Minibinder variants against a methyltransferase domain protein

The target is a methyltransferase domain protein with the sequence: MIKSDADILDVCCGGRMFWFADRDDTVYMDVRDEDILLCDGRTYSVRPDIVADFREIPFPDSSFSMVVFDPPHLTRGAGWQVAKYGRLGKNWREDLRRGFGECMRVLRDGGFLVFKWSECQVPLKRISPLFPCEPMFGQRHGCKGSVWMVFRKEVADEPDS

Starting binder: SDEDEEDVANIDEQLRDLARDPSSADIRQAAIDILVALARLLRRADARGRDSPEGLRRLRAAIEVQGRRVAALIQRALADDNDPFWARYR

The two are predicted to dock like this:
Amino acid sequence: MIKSDADILDVCCGGRMFWFADRDDTVYMDVRDEDILLCDGRTYSVRPDIVADFREIPFPDSSFSMVVFDPPHLTRGAGWQVAKYGRLGKNWREDLRRGFGECMRVLRDGGFLVFKWSECQVPLKRISPLFPCEPMFGQRHGCKGSVWMVFRKEVADEPDS
Amino acid sequence: SDEDEEDVANIDEQLRDLARDPSSADIRQAAIDILVALARLLRRADARGRDSPEGLRRLRAAIEVQGRRVAALIQRALADDNDPFWARYR
């Protein structure tokens, strides 16, 4: 298992577009490590600090105080969008369940999971049964756009509110 | 530690400033910045927890309280009047 002093893990970092700029306090992870030539001639670079699969995150339990989980949101198709963003396989429900589990495992008690999704192929209501807990808050754009949500990992001995 | 207490006070002041004028800043950016600050505080507290388990428990409780305040404030700022933020499976 890898040990890190960083506060934040970006689990599916892609081109590192979740934040407005690269961060010193963040470990960037992705299953890919490559340059992808887009159909318009631009190069899209996925260059993580750690190459790993979100279903088996190579960090110890409770390693990070914040985890960002922006997995592939496409389950169908081929083409440049799939080349750029990736695609989940036919077992995407189990893959995401495992991913949420791993994100929560590496998150410290009381830490925050930030989940990002796009409803262009799979609506949020099909994803929500896979949530590790009740979300605290988030934002959902109209017209089936982007969604982001925040979850907090409970501390085991916290009293009920 | 003195650094932890100062950070909690700074977060508390950021929350008060946001509550006074929620329209004065990019609310989403402010929310994420506060959550990152809480995450950093949690990391330092965990690193020291082996030396003072009761102190760690109290600090984690304080972080949880601040996190709930952030969520409540931001939910109010981001939601429309009747917005079911928890958009139950629609």
């Amino acid at each position: 298992m890898i040990k890190s002093d960083a506060d934040i893990l970006d689990v599916c970092c892609g081109g590192r577009m979740f934040w407005f700029a690269d961060r010193d306090d963040t470990v960037y992870m992705d299953v890919r490590d490559e340059d992808i030539l887009l159909c318009d001639g631009r190069t899209y670079s996925v260059r993580p600090d750690i190459v790993a699969d979100f279903r088996e995150i190579p960090f110890p339990d409770s390693s990070f105080s914040m985890v960002v989980f922006d997995p592939p949101h496409l389950t169908r198709g081929a083409g440049w969008q799939v080349a750029k963003y990736g695609r989940l396989g036919k077992n995407w429900r189990e893959d995401l369940r495992r991913g949420f589990g791993e994100c929560m495992r590496v998150l410290r008690d009381g830490g925050f999971l930030v989940f990002k999704w796009s409803e262009c192929q799979v609506p949020l209501k099909r994803i929500s049964p896979l949530f590790p807990c009740e979300p605290m808050f988030g934002q959902r754009h109209g017209c089936k756009g982007s969604v982001w949500m925040v979850f907090r990992k409970e501390v085991a001995d916290e009293p009920d509110s | 530690s003195d650094e932890d207490e100062e950070d909690v006070a700074n977060i508390d002041e950021q929350l008060r400033d946001l509550a006074r004028d929620p329209s004065s800043a990019d609310i989403r950016q402010a929310a994420i910045d506060i959550l990152v600050a809480l995450a950093r505080l949690l990391r330092r507290a965990d690193a020291r927890g082996r030396d003072s388990p009761e102190g760690l428990r109290r600090l984690r409780a304080a972080i949880e309280v601040q996190g709930r305040r952030v969520a409540a404030l931001i939910q109010r700022a981001l939601a429309d009047d009747n917005d079911p933020f928890w958009a139950r499976y629609r």

All structures and binding outcomes described here are computed predictions, not measurements.

The first variant puts L56Y into helix 3 of the starting binder, where L56 has no steady contact with the target. With L56Y, predicted binding comes out stronger than for the start. Y56 has no steady contact either, but elsewhere binder I32 now packs against target V114, binder Y89 meets target L124, and binder R43 hydrogen-bonds to the backbone of target D5. The effect may be indirect, since contacts at position 56 do not explain it. This variant becomes the parent, the best design so far and the base for further mutations.

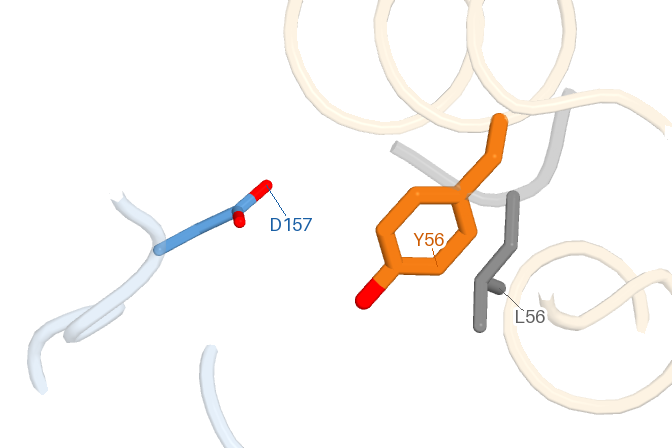
L56Y with target D157, showing the old side chain in gray, the new one in orange and the target in blue. Throughout, dashed lines are the polar contacts of just the one model drawn; a bond that most other predictions lack is treated as absent in the text.

I74P replaces a helix 3 isoleucine that rests against target F137. Applied to the parent, it is predicted to disfavor binding strongly, and the variant cannot be placed reliably on the target. Proline lacks the backbone NH needed for helical hydrogen bonding, so it probably distorts helix 3 as well as removing a hydrophobic contact. I74 stays.

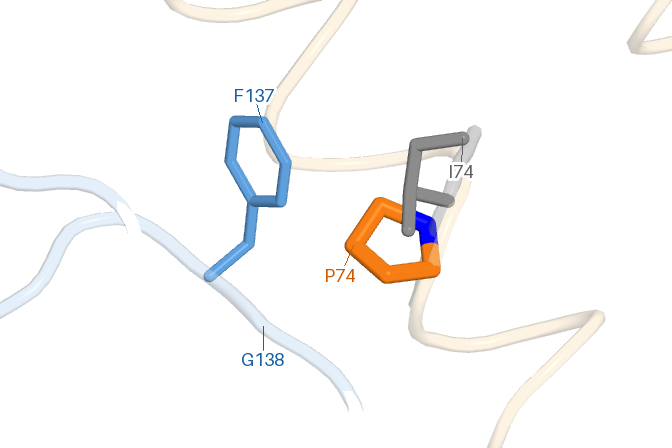
I74P laid onto the parent's pose, with target F137 and G138.

E64D shortens an acidic side chain on helix 3 that lies against target R152. The predicted outcome is a more stable complex. D64 forms a salt bridge with R152, which suggests that the shorter side chain holds its carboxylate in a better position to pair with the arginine. The parent is now L56Y/E64D.

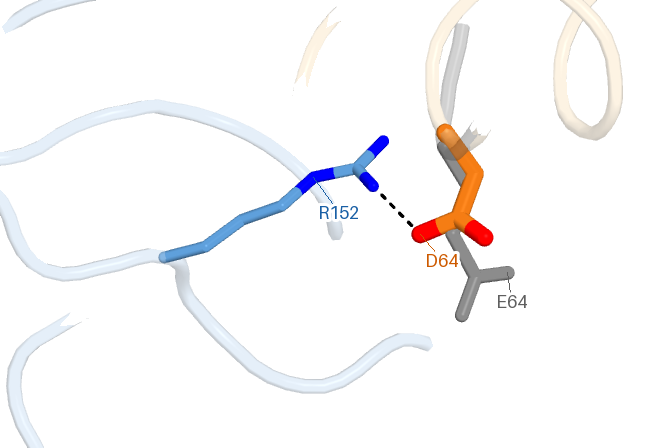
E64D with target R152.

R60H changes a helix 3 arginine that hydrogen-bonds to the backbone of target D109. With R60H, modelled binding comes out about equal to the parent's. H60 makes a backbone hydrogen bond with target R152 and touches target V155, while binder I63 picks up target F112. One set of contacts seems to substitute for another, and the mutation is not carried forward.

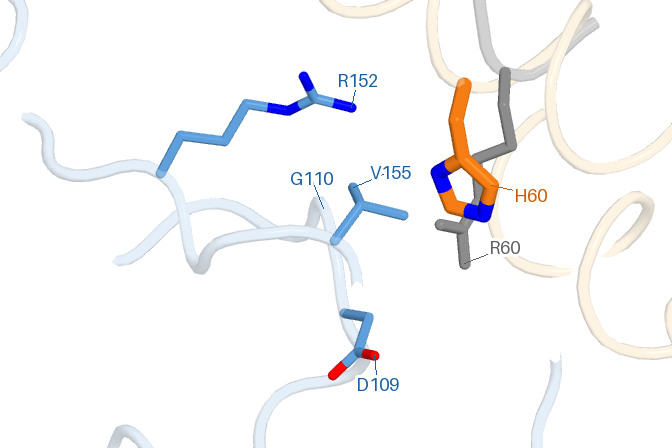
R60H with target D109, G110, R152 and V155.

V70L enlarges a helix 3 residue in contact with target F137. Applied to the parent, it favors predicted binding by a large margin. L70 still sits against F137, and elsewhere binder A31 gains target W148, binder L35 gains target M66, and binder R88 forms a salt bridge with target E134. Leucine reaches further than valine and suits a helix better, so it may fit the aromatic ring more closely and help seat the whole binder. The parent becomes L56Y/E64D/V70L.

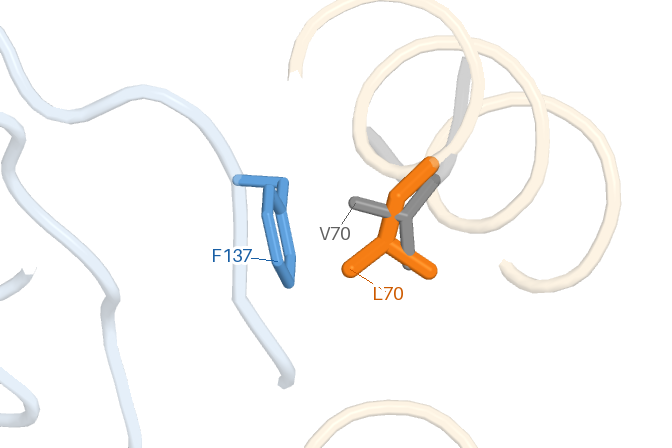
V70L with target F137.

On binder helix 2, V36E replaces a valine that contacts target I8 and M66. The computed outcome is a less stable complex. E36 keeps M66, loses I8, reaches target W19 and forms a salt bridge with target R23. The new ion pair probably does not repay the cost of bringing a charge onto a hydrophobic patch. V36 stays.

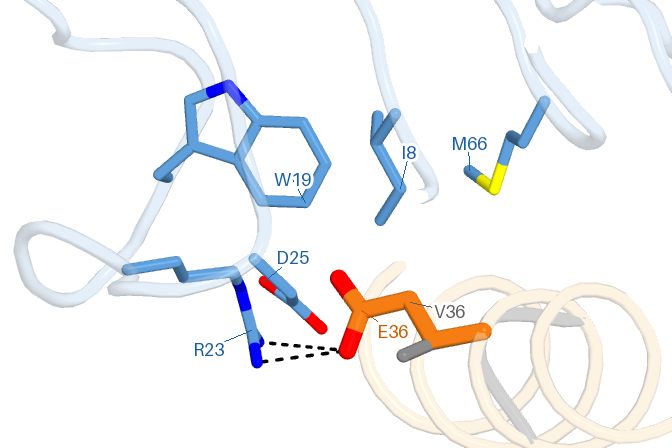
V36E with target I8, W19, R23, D25 and M66.

L78A trims a helix 3 leucine that leans on target Q139 in the parent. With L78A, expected binding is about the same as the parent's. A78 still touches Q139 and binder I74 gains target W148, while binder L42 loses target R108 and binder R43 loses its salt bridge to target D7. The bulk of the leucine appears dispensable, but with no clear gain the parent keeps it.

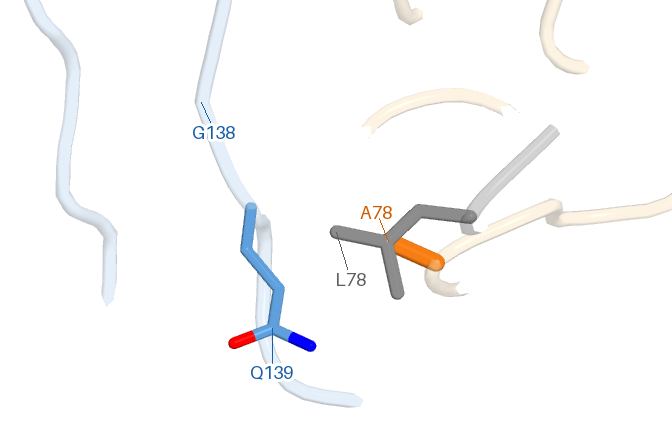
L78A with target G138 and Q139.

L42T changes a helix 2 leucine that packs against target S65 and R108. Applied to the parent, it strongly disfavors predicted binding. T42 touches target G110 instead, binder A31 loses target W148, and binder R60 comes close to the like charge of target R152. Threonine is shorter, more polar and less suited to a helix, so it likely fails to supply the nonpolar packing that leucine gives here. The mutation is dropped.

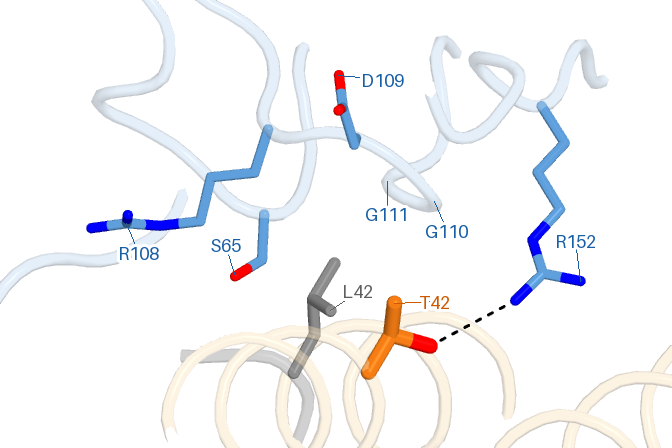
L42T with target S65, R108, G110 and R152.

D46A removes a helix 2 carboxylate that forms a salt bridge with target R108. The predicted stability of the complex is essentially unchanged. A46 only grazes R108, so the salt bridge seems to be worth little, as is common for ion pairs that compete with water. Alanine's preference for helices may also offset the loss. The parent keeps D46.

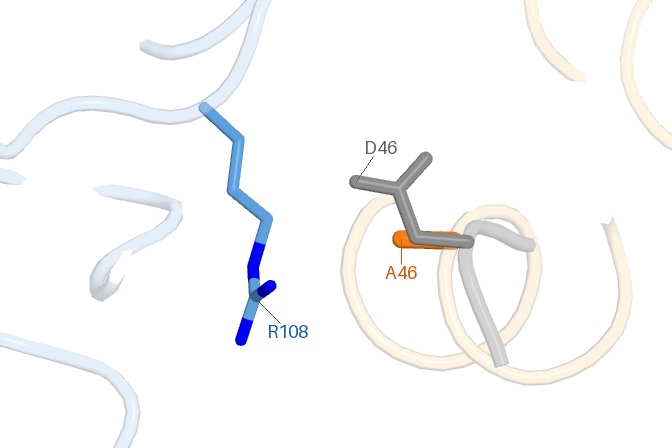
D46A with target R108.

R43E reverses the charge of a helix 2 arginine that packs and forms a salt bridge with target D7, and has a backbone hydrogen bond to target S65. With R43E, predicted binding comes out weaker than for the parent. E43 hydrogen-bonds to S65 and pairs with target R108, but it also lies against the negative D7, and binder L42 loses its contact with R108. Repulsion from D7 and the lost packing plausibly outweigh the new polar bonds. R43 stays.

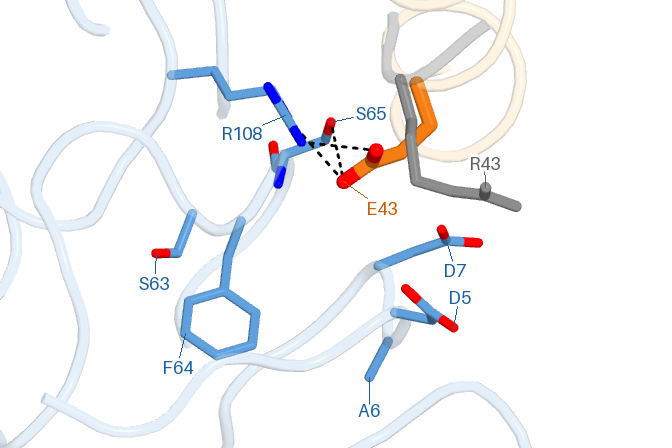
R43E with target D7, S65, R108 and their neighbors.

R43T puts a small, neutral side chain in place of the same arginine, the partner of target D7 and S65. Applied to the parent, it is predicted to be binding-neutral. T43 hydrogen-bonds to target D7, S65 and R108. Binder R40 gains target D7, binder R60 trades target D109 for V155, and binder I32 and R88 lose target M66 and E134, respectively. A positive charge therefore seems optional at position 43 if hydrogen bonds replace it. The mutation is not carried forward.

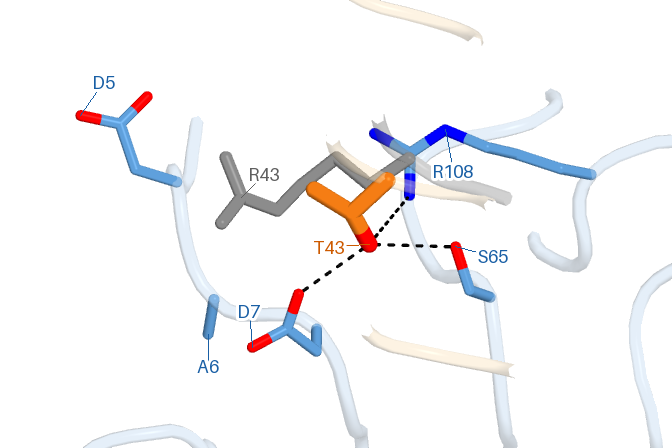
R43T with target D5, A6, D7, S65 and R108.

R28K changes a helix 2 arginine that lies on target W148, near the like charge of target K116. The modelled outcome is a complex about as stable as before. K28 keeps both the W148 contact and the proximity to K116, while binder I32 loses target M66. The two long, positive side chains apparently do much the same job, and the parent keeps R28.

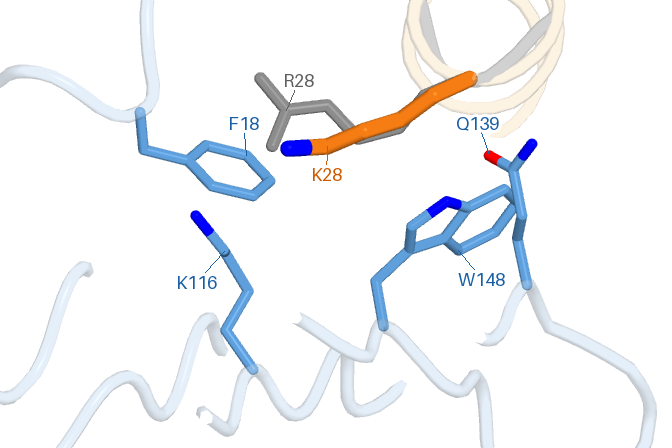
R28K with target F18, K116, Q139 and W148.

G67V adds a side chain to a helix 3 glycine that only brushes target M136. With G67V, computed binding comes out level with the parent's. V67 packs against target F112, M136 and R152, and binder A39 also gains F112. However, binder A31, L42 and A71 lose target W148, R108 and M136, respectively. The added bulk may improve local packing while easing other residues away from the target. G67 stays.

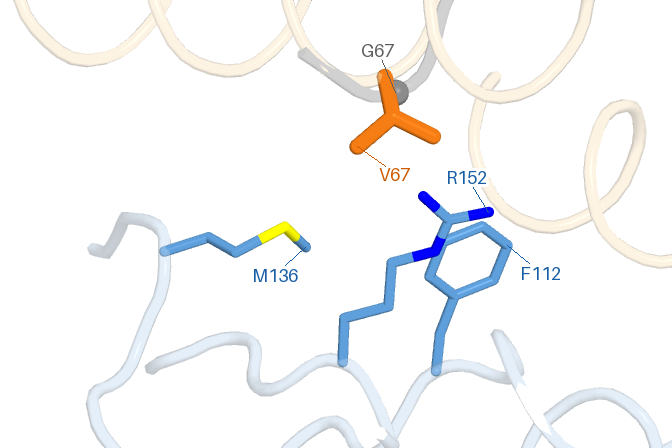
G67V with target F112, M136 and R152.

L42E puts an acid in place of the binder leucine that contacts target S65 and R108. Applied to the parent, it is expected to disfavor binding severely. E42 touches target G110 and forms a salt bridge with target R152. Binder R28, R40 and R60 gain contacts with target F18, D7 and V155, respectively, while binder A31, R60 and A71 lose target W148, D109 and M136. As with threonine, the packing against S65 and R108 is gone, which suggests that this site needs nonpolar bulk and that a salt bridge is no substitute. L42 stays.

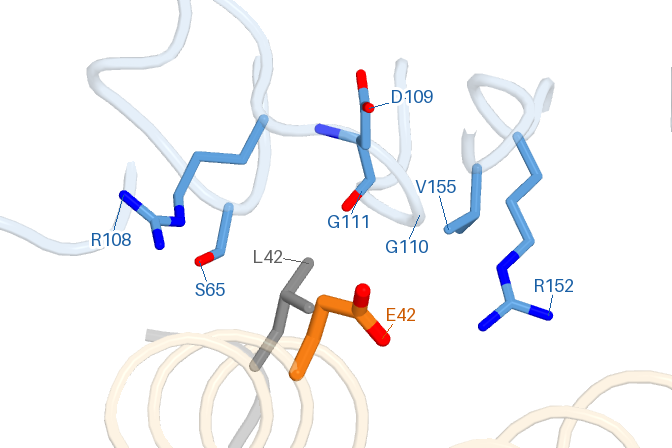
L42E with target S65, R108, G110, R152 and V155.

R28N removes the charge from the binder arginine that sits on target W148 near target K116. The complex is predicted to be about as stable as the parent's. N28 still packs against W148 and hydrogen-bonds to both it and target Q139, but binder A31 loses W148 and binder I32 loses target M66 and V114. Any benefit from the new bonds and the relieved repulsion may be cancelled by this looser packing. The parent is unchanged.

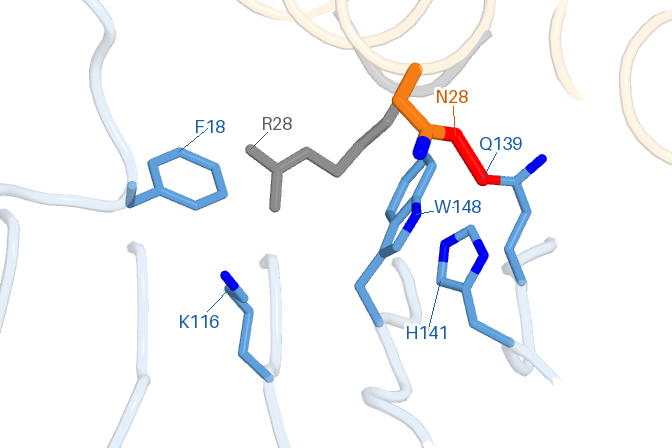
R28N with target F18, K116, Q139, H141 and W148.

R43Y substitutes an aromatic ring for the binder arginine that pairs with target D7 and has a backbone hydrogen bond to target S65. With R43Y, modelled binding comes out weaker than for the parent. Y43 keeps the backbone bond and lies against target D5, D7 and R108. Binder D83, F85 and Y89 gain target R140, L124 and E134, respectively, but binder I32 and L35 lose target M66, and binder L42 loses R108. Unlike arginine or threonine, tyrosine makes no salt bridge or hydrogen bond with D7, and its bulk may disturb the seating of helix 2. R43 stays.

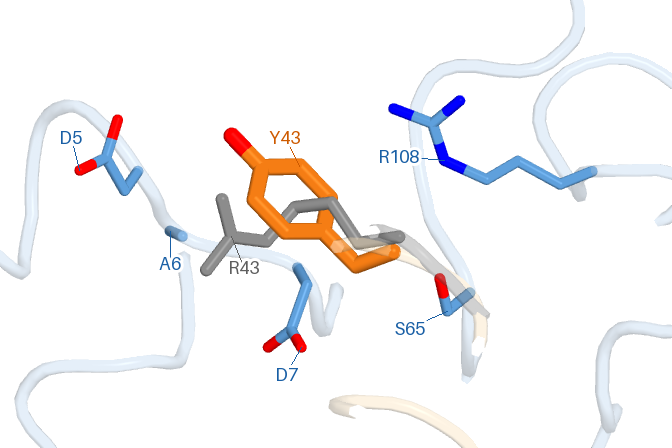
R43Y with target D5, A6, D7, S65 and R108.

The best design of the series is L56Y/E64D/V70L, which has a confidently modelled interface and is predicted to bind far better than the start. Its sequence is: SDEDEEDVANIDEQLRDLARDPSSADIRQAAIDILVALARLLRRADARGRDSPEGYRRLRAAIDVQGRRLAALIQRALADDNDPFWARYR

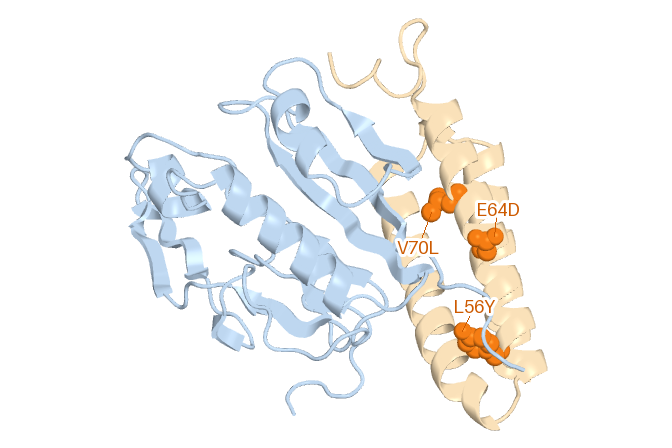
The whole final complex, with the target in pale blue, the binder in pale orange and the side chains of L56Y/E64D/V70L as orange spheres.

The predictions favor a binder that covers the hydrophobic residues of the target's strands with two intact helices. On binder helix 2, I32, L35, V36 and L38 lie over a patch that includes target I8, M66, F112, V114 and V150. On helix 3, L70, A71, I74 and Q75 gather around target F137, with leucine much preferred to valine at position 70. Binder loop residues F85, W86 and Y89 extend the interface toward target P135, L124 and M149, although no variant tests them.

Around this core, the predictions favor leucine at binder position 42, against target S65 and R108, and aspartate over glutamate at 64, opposite target R152. Position 43 does best with a side chain that bonds to target D7, either arginine or threonine. Tyrosine is preferred to leucine at 56, for reasons its contacts do not reveal. Binder positions 28, 46, 60, 67 and 78 tolerate the substitutions tried, without clear benefit.

The predictions argue against proline at binder position 74, threonine or glutamate at 42, an acid at 36, and glutamate or tyrosine at 43. V36E, L42E and R43E each make a new salt bridge and still weaken predicted binding, so an ion pair appears worth adding on this target only where it preserves nonpolar packing and avoids a nearby like charge.